The site on this target, a phage protein from Sphingobacterium, poses an awkward chemical problem. It is largely helical, and its exposed methionines and isoleucines lie among histidines, amides and charges of both signs. An antibody Fv has to cover the greasy patches while leaving the polar groups around them with partners or water.

Target sequence: MKKQNSRILDLKEVGFTDLEGNFTAINFDQKDLGNTLFKNAQSIEMDAFAKAIHTDGKAELNEVVEGELISMVQHMYQHRVSQALIETIKKIK

Starting design: VH: EVQLQQSGAELVRPGASVKLSCTASGFTSTKGSLHWVKQRPEQGLEWIGRIILSNGDIRYAPKFQDKATITADTSSNTAYLQLSSLTSEDTAVYYCTRGDFPSGYYLEYWGQGTTLTVSS VL: DIQMTQTTSSLSASLGDRVTISCRASQDIYNVLNWYQQKPDGTVKLLIYYAKRLQSGVPSRFSGSGSGTDYSLTISNLEQEDIATYFCQQEFDPPFTFGGGTKLEIK

In silico complex, binder last:
Amino acid sequence: MKKQNSRILDLKEVGFTDLEGNFTAINFDQKDLGNTLFKNAQSIEMDAFAKAIHTDGKAELNEVVEGELISMVQHMYQHRVSQALIETIKKIK
Amino acid sequence: EVQLQQSGAELVRPGASVKLSCTASGFTSTKGSLHWVKQRPEQGLEWIGRIILSNGDIRYAPKFQDKATITADTSSNTAYLQLSSLTSEDTAVYYCTRGDFPSGYYLEYWGQGTTLTVSS
Amino acid sequence: DIQMTQTTSSLSASLGDRVTISCRASQDIYNVLNWYQQKPDGTVKLLIYYAKRLQSGVPSRFSGSGSGTDYSLTISNLEQEDIATYFCQQEFDPPFTFGGGTKLEIK
């Protein structure tokens, strides 16, 4: 049976890469983000995701969580920050 | 009661500027975003832009980049849409909309709309 | 920019009918899609968010479906108060564009 790879969003991997290729991680408040996601959670999957972000700064993605997360961050962060997060989500496969 | 109250109808001449307002009451947080939407007569809705209420970050749709200026005054819970160099294409109803983030960040709340008529 | 297309601009149905309103995105929007109702007096109301989630206070005869680029709003058991124009909107990538709307009339 072919095993599906886990898709993990790790906040430490979200950041900006300059024109010279230097990566700078965004310093997220993982507890604030986790609490915000938890208060807005509309699914068991988002509950679990929010708790993992709060505690570990990383969590497993799925299609339910991706859409909700993408919409929510558009209302939370500056465009550059939300885009960095969305681009990271897109790369996780 | 949560509501968005918009300023009254405007009749203005081409080439002028106008500043529309949207006053929030009953909201529990300054987090989230407030959006402006245009609707020309018998046409669909066009997204103009939004402001992140906690930090003032603004994003515009490209077609409105040189037309619209979005501002907010958190002390009065009021957001503004300024439209410059008015033409007949700016004749429309303008809506403000927002959620009550973090408990409701989707565009749940809509103002009543402000009718702008640009006429010579 | 992501284009949102509602190919049916108007639609007429009888009380008690089931109708489906379609919305297509020019690219995958990852279910970040909302449905709005605009009454004839101009009042706008959020019905559905995240493609399928029913907003609080919205009757259960409204439902959303779809994924990827193809989404639908279904209204079952049509009532007189459902006379309105229905819009979809994507919030995946700004500008957060709307569909052209579908005007529903009851005959």

Numbering runs sequentially along each chain. All structures and binding changes here come from computation, and none has been observed experimentally.

In the starting model, the heavy-chain loops reach from target D32 to H79, and both antibody chains meet at target H75. The light chain covers the target helix around G67, I70 and S71.

## Trial 1: heavy-chain I52H and Y106L

I52, in CDR-H2, rests against target H75, while Y106, in CDR-H3, only grazes target N40. For this variant, the interface is predicted to bind far worse. The model cannot place the antibody reliably, so there are no new contacts to read. A polar ring may fit badly where isoleucine sat, but either mutation could be responsible.

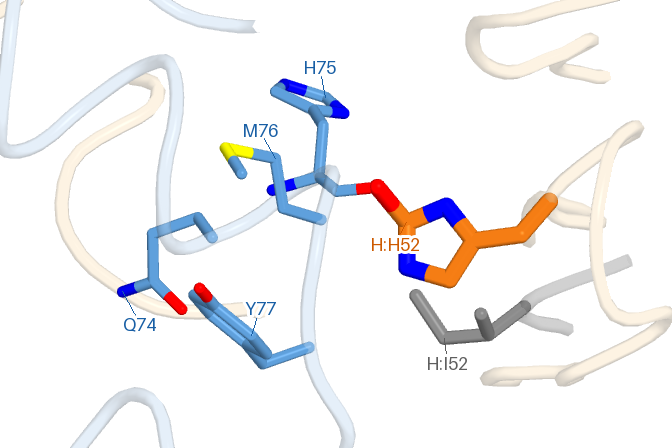
Heavy-chain I52H near target Q74, H75, M76 and Y77, with the old side chain gray, the new one orange and target residues blue. Only one of the repeated predictions is pictured each time, with dashes for its possible hydrogen bonds; the discussion ignores those that don't recur across predictions.

## Trial 2: heavy-chain I52A and light-chain P94E

This pair changes the same isoleucine and the CDR-L3 proline that lies against target H79. In a word, the prediction is worse, and by a wide margin. No dependable binding geometry emerges. Alanine would remove nonpolar surface and glutamate could loosen a proline-stiffened loop, though I cannot separate the two effects.

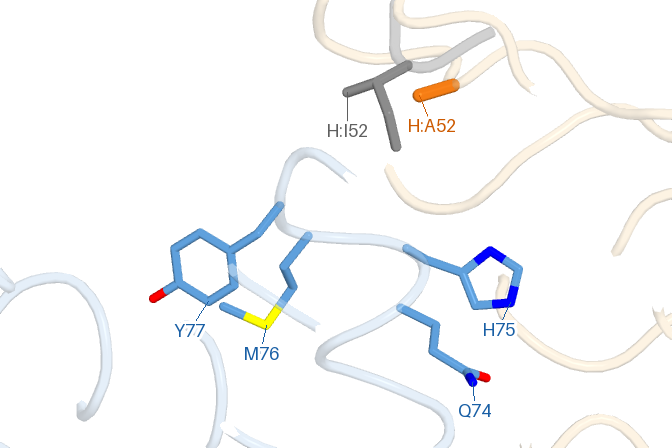
Heavy-chain I52A beside target Q74, H75, M76 and Y77.

## Trial 3: heavy-chain R59Y

R59, in CDR-H2, lies along target H79 and hydrogen-bonds to it. Once tyrosine is introduced, the antibody becomes a tighter predicted binder, and R59Y is carried forward. Y59 keeps the packing without the hydrogen bond, which suggests that an aromatic ring suits this histidine better than a flexible cation does.

In the light chain, Y30 gains contact with target E66 and D93 hydrogen-bonds to target Q83, while R53 loses its bond to the target Q42 backbone.

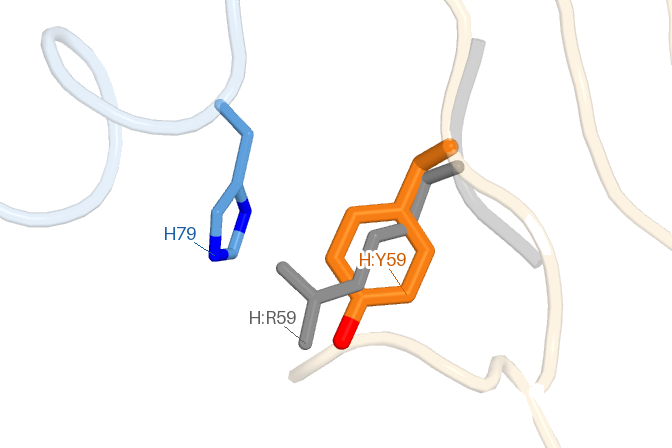
Heavy-chain R59Y beside target H79.

## Trial 4: light-chain Y50K and E91A

Y50, in CDR-L2, covers target G67 and E68, and E91, in CDR-L3, hydrogen-bonds to target H75. The variant shows sharply reduced predicted binding against the best design so far, and its placement is uncertain. Lysine might in principle pair with E68, but the combination gives up both a flat ring and a hydrogen-bond acceptor, and either loss could matter.

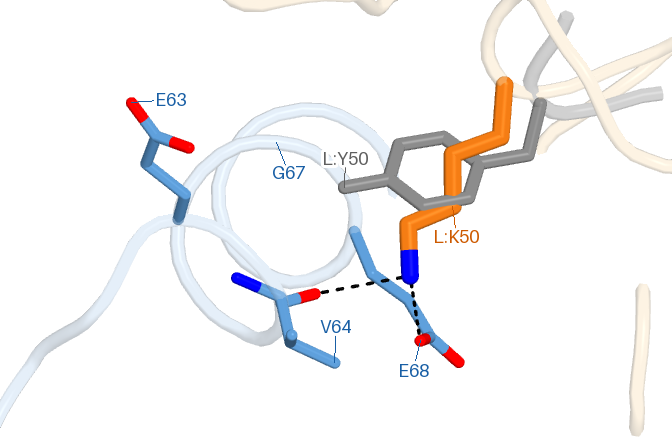
Light-chain Y50K near target E63, V64, G67 and E68.

## Trial 5: heavy-chain S33Q

S33, in CDR-H1, sits against target H75 and hydrogen-bonds to it. Glutamine here likely makes a far poorer binder than the best design so far. The model yields no trustworthy complex, but this time there is only one mutation to blame. Glutamine can hydrogen-bond too, so I suspect it is simply too long for the space.

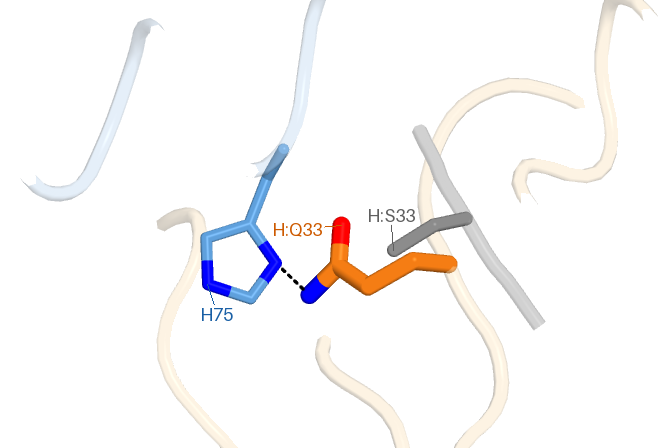
Heavy-chain S33Q beside target H75.

## Trial 6: heavy-chain Y59F

Y59 leans on target H79, and phenylalanine removes only its hydroxyl. For the Y59F variant, the interface is predicted to bind about the same. F59 makes the same contact, so the ring appears to be the useful part. Tyrosine stays in the design.

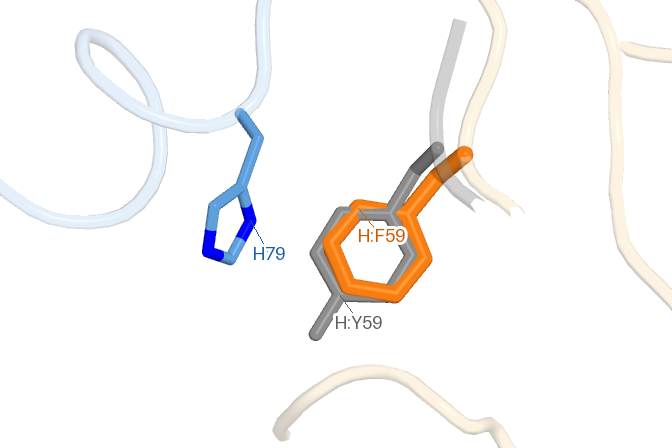
Heavy-chain Y59F beside target H79.

## Trial 7: light-chain E91P and P94K

Both positions are in CDR-L3, where E91 bonds to target H75 and P94 touches target H79. I would sum up this prediction as much worse. The antibody has no well-defined position on the target. Removing one proline and adding another could reshape the loop, and the net charge also shifts, so the cause remains open.

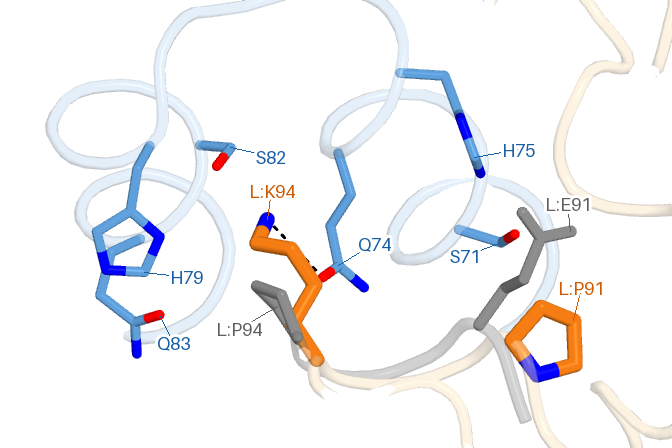
Light-chain E91P and P94K near target S71, Q74, H75, H79, S82 and Q83.

## Trial 8: heavy-chain R50N and F101Y

R50 lightly brushes target Q74, Y77 and H79, and F101, in CDR-H3, rests on target T36. With both mutations in, the antibody becomes a far weaker predicted binder, and the model cannot settle on a complex. R50 may support neighboring loops, or the added hydroxyl may lack room, but the contacts do not tell us.

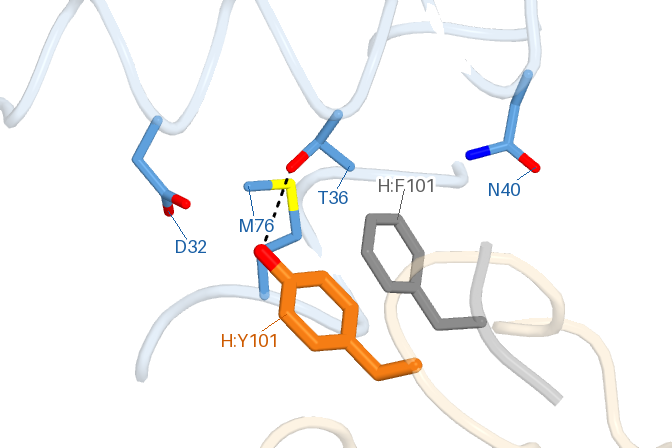
Heavy-chain F101Y near target D32, T36, N40 and M76.

## Trial 9: light-chain D93E

D93, in CDR-L3, hydrogen-bonds to target Q83. The D93E variant shows improved predicted binding and becomes the best design so far. In place of the Q83 bond, E93 forms a salt bridge with target K90. The extra methylene probably supplies the reach, and the gain seems to outweigh approaching the like charge of target E87.

Elsewhere, heavy-chain K31 gains a hydrogen bond to target T36, and light-chain Y30 leaves target E66.

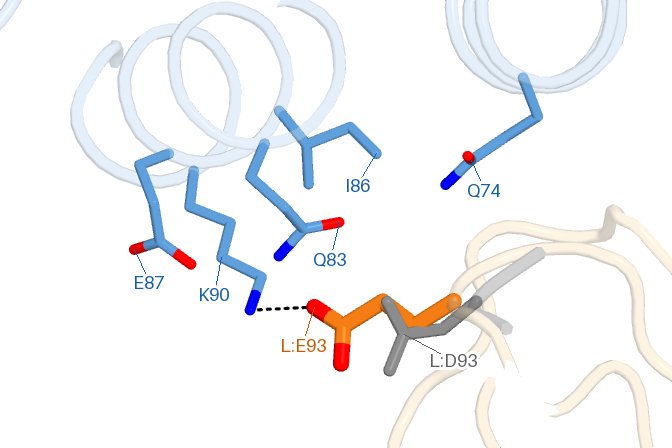
Light-chain D93E near target Q74, Q83, I86, E87 and K90.

## Trial 10: heavy-chain D57Q and light-chain Y49R

D57, in CDR-H2, touches target Q78 and hydrogen-bonds to the backbone of target H79. Y49, a framework residue, hydrogen-bonds to target Q42. Together, these mutations likely give a much poorer binder.

Q57 keeps the Q78 contact but loses the backbone bond, while R49 still bonds to Q42 and also lies against it. Heavy-chain I52 and light-chain Y30 even gain contacts, with target Y77 and K90 respectively. These modest changes do not explain so large a drop.

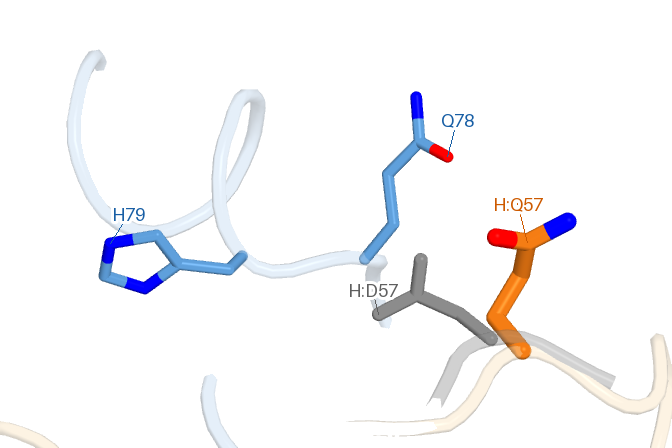
Heavy-chain D57Q beside target Q78 and H79.

## Trial 11: heavy-chain K31L

K31, in CDR-H1, makes a salt bridge with target D32 and a hydrogen bond to target T36. For K31L, the interface is predicted to bind worse. Leucine only skims T36 and can make neither polar interaction, so this edge of the site seems to call for lysine's charged tip.

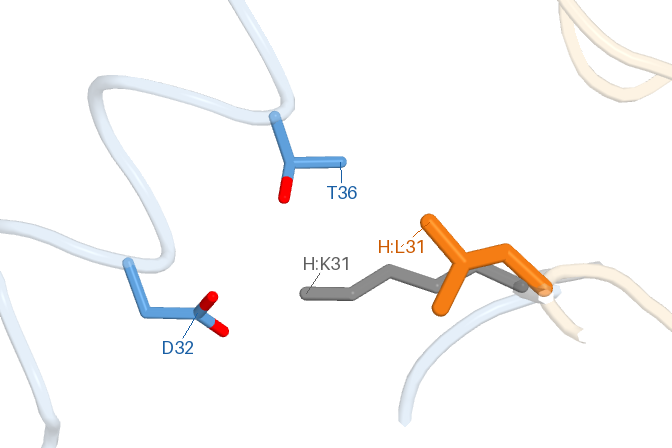
Heavy-chain K31L beside target D32 and T36.

## Trial 12: heavy-chain P102G

In the best design so far, this CDR-H3 proline has no persistent contact with the target. In a word, the prediction for P102G is neutral, and proline stays.

The backbones of G102 and heavy-chain S103 now hydrogen-bond to target N40, while light-chain E91 loses its bond to target H75. That loss, or the cost of ordering a more flexible loop, may cancel the gains.

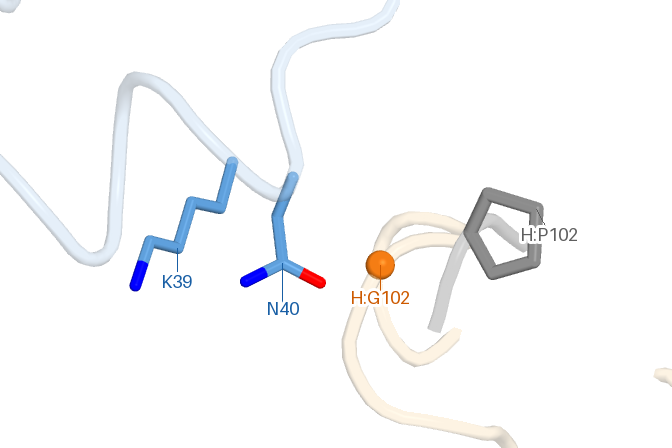
Heavy-chain P102G near target K39 and N40.

## Trial 13: heavy-chain S33G and Y59K

S33 hydrogen-bonds to target H75, and Y59 lies against target H79. Once both are replaced, the antibody is expected to bind far more weakly, and no reliable complex is found. Losing the hydroxyl and the ring would fit the earlier results at these positions, though their shares of the damage are unknown.

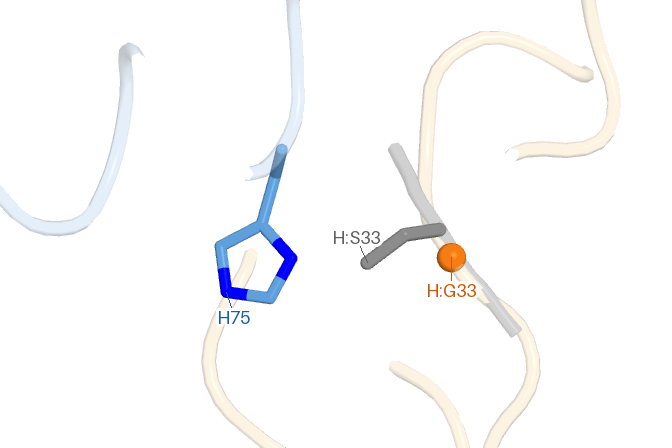
Heavy-chain S33G beside target H75.

## Trial 14: heavy-chain F101R and light-chain E93M

F101 now rests against target K39 and N40, while E93 pairs with target K90 close to E87. This variant shows reduced predicted binding.

R101 keeps only a glancing contact with N40. M93 trades the salt bridge for nonpolar contact with target I86, and light-chain P94 loses target H79. Either mutation could cost binding, and new contacts from heavy-chain I52, S103 and Y105 apparently do not compensate.

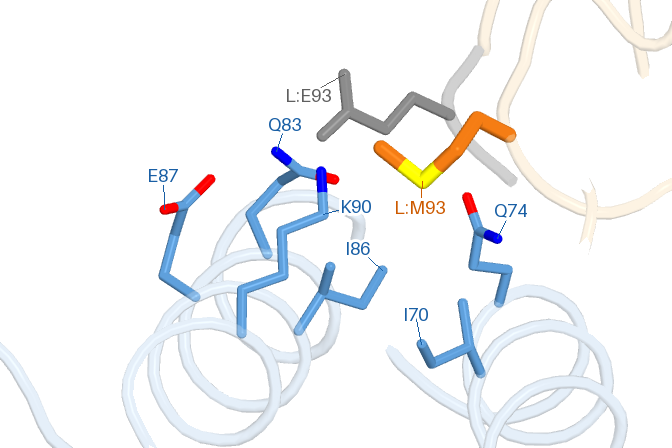
Light-chain E93M near target I70, Q74, Q83, I86, E87 and K90.

## Trial 15: heavy-chain I52V

I52 fits against target H75 and M76, and valine is one carbon smaller. I52V likely makes a poorer binder than the best design so far. V52 only grazes target Q74 through Y77. Some contacts form elsewhere, but heavy-chain K31 loses target D32 and T36, and light-chain R53 leaves target Q42. I infer that isoleucine's full shape helps seat the whole antibody.

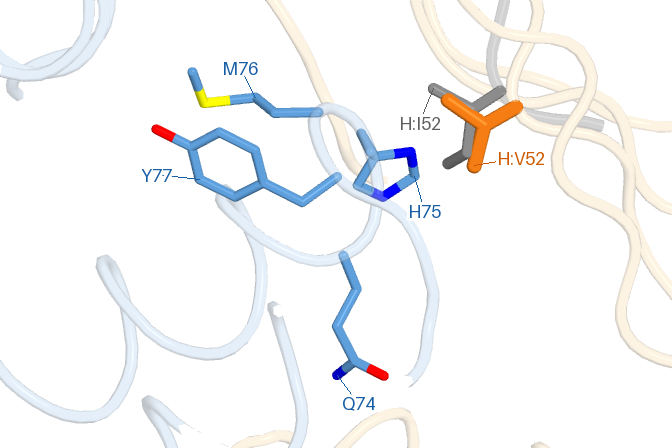
Heavy-chain I52V beside target Q74, H75, M76 and Y77.

## Trial 16: heavy-chain S54F and L107N

S54, in CDR-H2, and L107, in CDR-H3, have only faint contacts, with target M76 and H75 respectively. For this pair, the interface is predicted to bind worse. F54 finds no lasting partner and N107 remains marginal at H75. The contacts explain little, although asparagine might weaken packing at the base of CDR-H3.

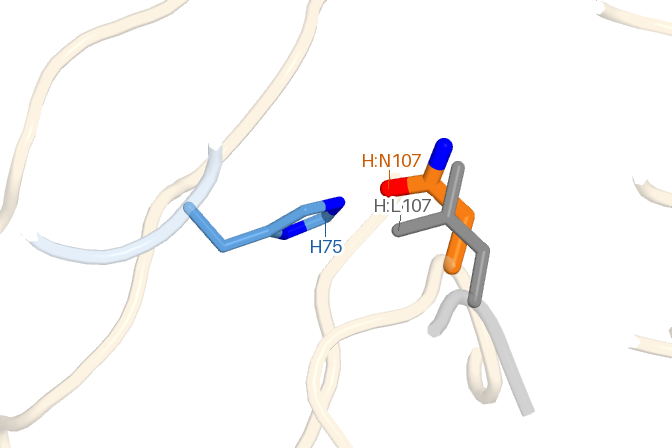
Heavy-chain L107N beside target H75.

## Trial 17: heavy-chain Y106V and light-chain V32T

Y106 just brushes target H75, while V32, in CDR-L1, sits against target G67, I70 and S71. My verdict on this prediction is better, by a large margin, and both mutations are kept.

V106 only skims S71 and H75, and T32 retains valine's contacts. Around them, heavy-chain L107 settles against H75, heavy-chain I52 reaches target Y77, and light-chain E91 gains a hydrogen bond to S71. Heavy-chain D57 loses its backbone bond to target H79. A smaller residue at 106 may let the loops close in, and threonine may suit the polar surroundings of S71, but neither mutation is tested alone.

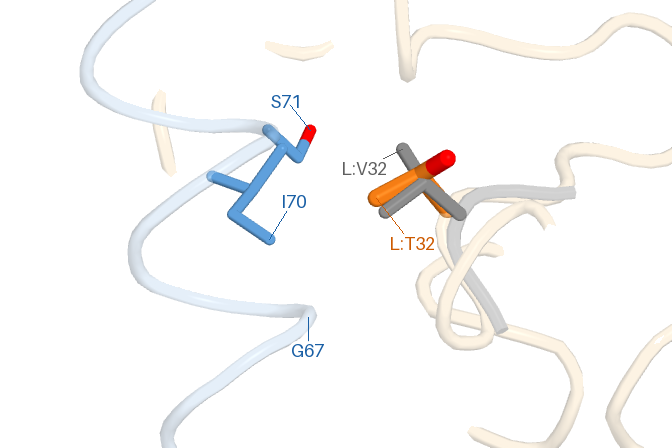
Light-chain V32T beside target G67, I70 and S71.

## What this target wants

The best design overall carries heavy-chain R59Y and Y106V with light-chain V32T and D93E. It is predicted to bind far better than the start, with a confidently modelled interface.

Final design: VH: EVQLQQSGAELVRPGASVKLSCTASGFTSTKGSLHWVKQRPEQGLEWIGRIILSNGDIYYAPKFQDKATITADTSSNTAYLQLSSLTSEDTAVYYCTRGDFPSGYVLEYWGQGTTLTVSS VL: DIQMTQTTSSLSASLGDRVTISCRASQDIYNTLNWYQQKPDGTVKLLIYYAKRLQSGVPSRFSGSGSGTDYSLTISNLEQEDIATYFCQQEFEPPFTFGGGTKLEIK

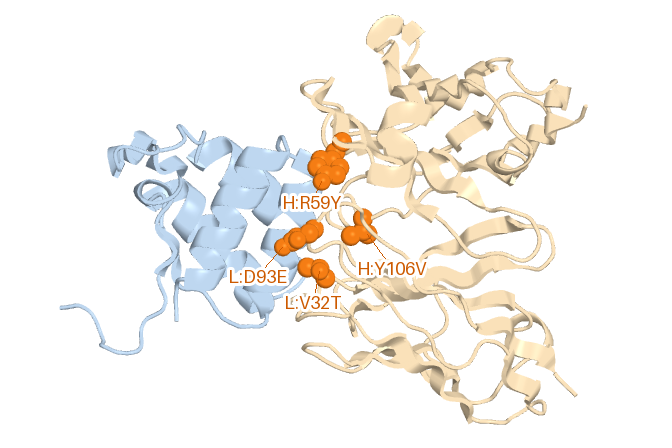
The whole final complex, with the target pale blue, the binder pale orange and side chains that differ from the start as orange spheres.

The predictions favor a close fit around target H75. Heavy-chain S33 and light-chain E91 hydrogen-bond to it, while heavy-chain I52, Y105 and L107 surround it. The heavy chain does best with small, polar serine at 33, isoleucine at 52, and an aromatic ring at 59 against target H79.

At the edges, the predictions favor complementary charge: lysine at heavy-chain 31 for target D32, and glutamate at light-chain 93. That glutamate reaches target K90 when introduced, although the bridge is not evident in the final model. Small branched residues at heavy-chain 106 and light-chain 32 are favored as a pair.

The clearest things to avoid are glutamine at heavy-chain 33, valine at 52 and leucine at 31. Light-chain Y50, E91 and P94 and heavy-chain F101 also look worth keeping, though the evidence for them comes only from paired mutations.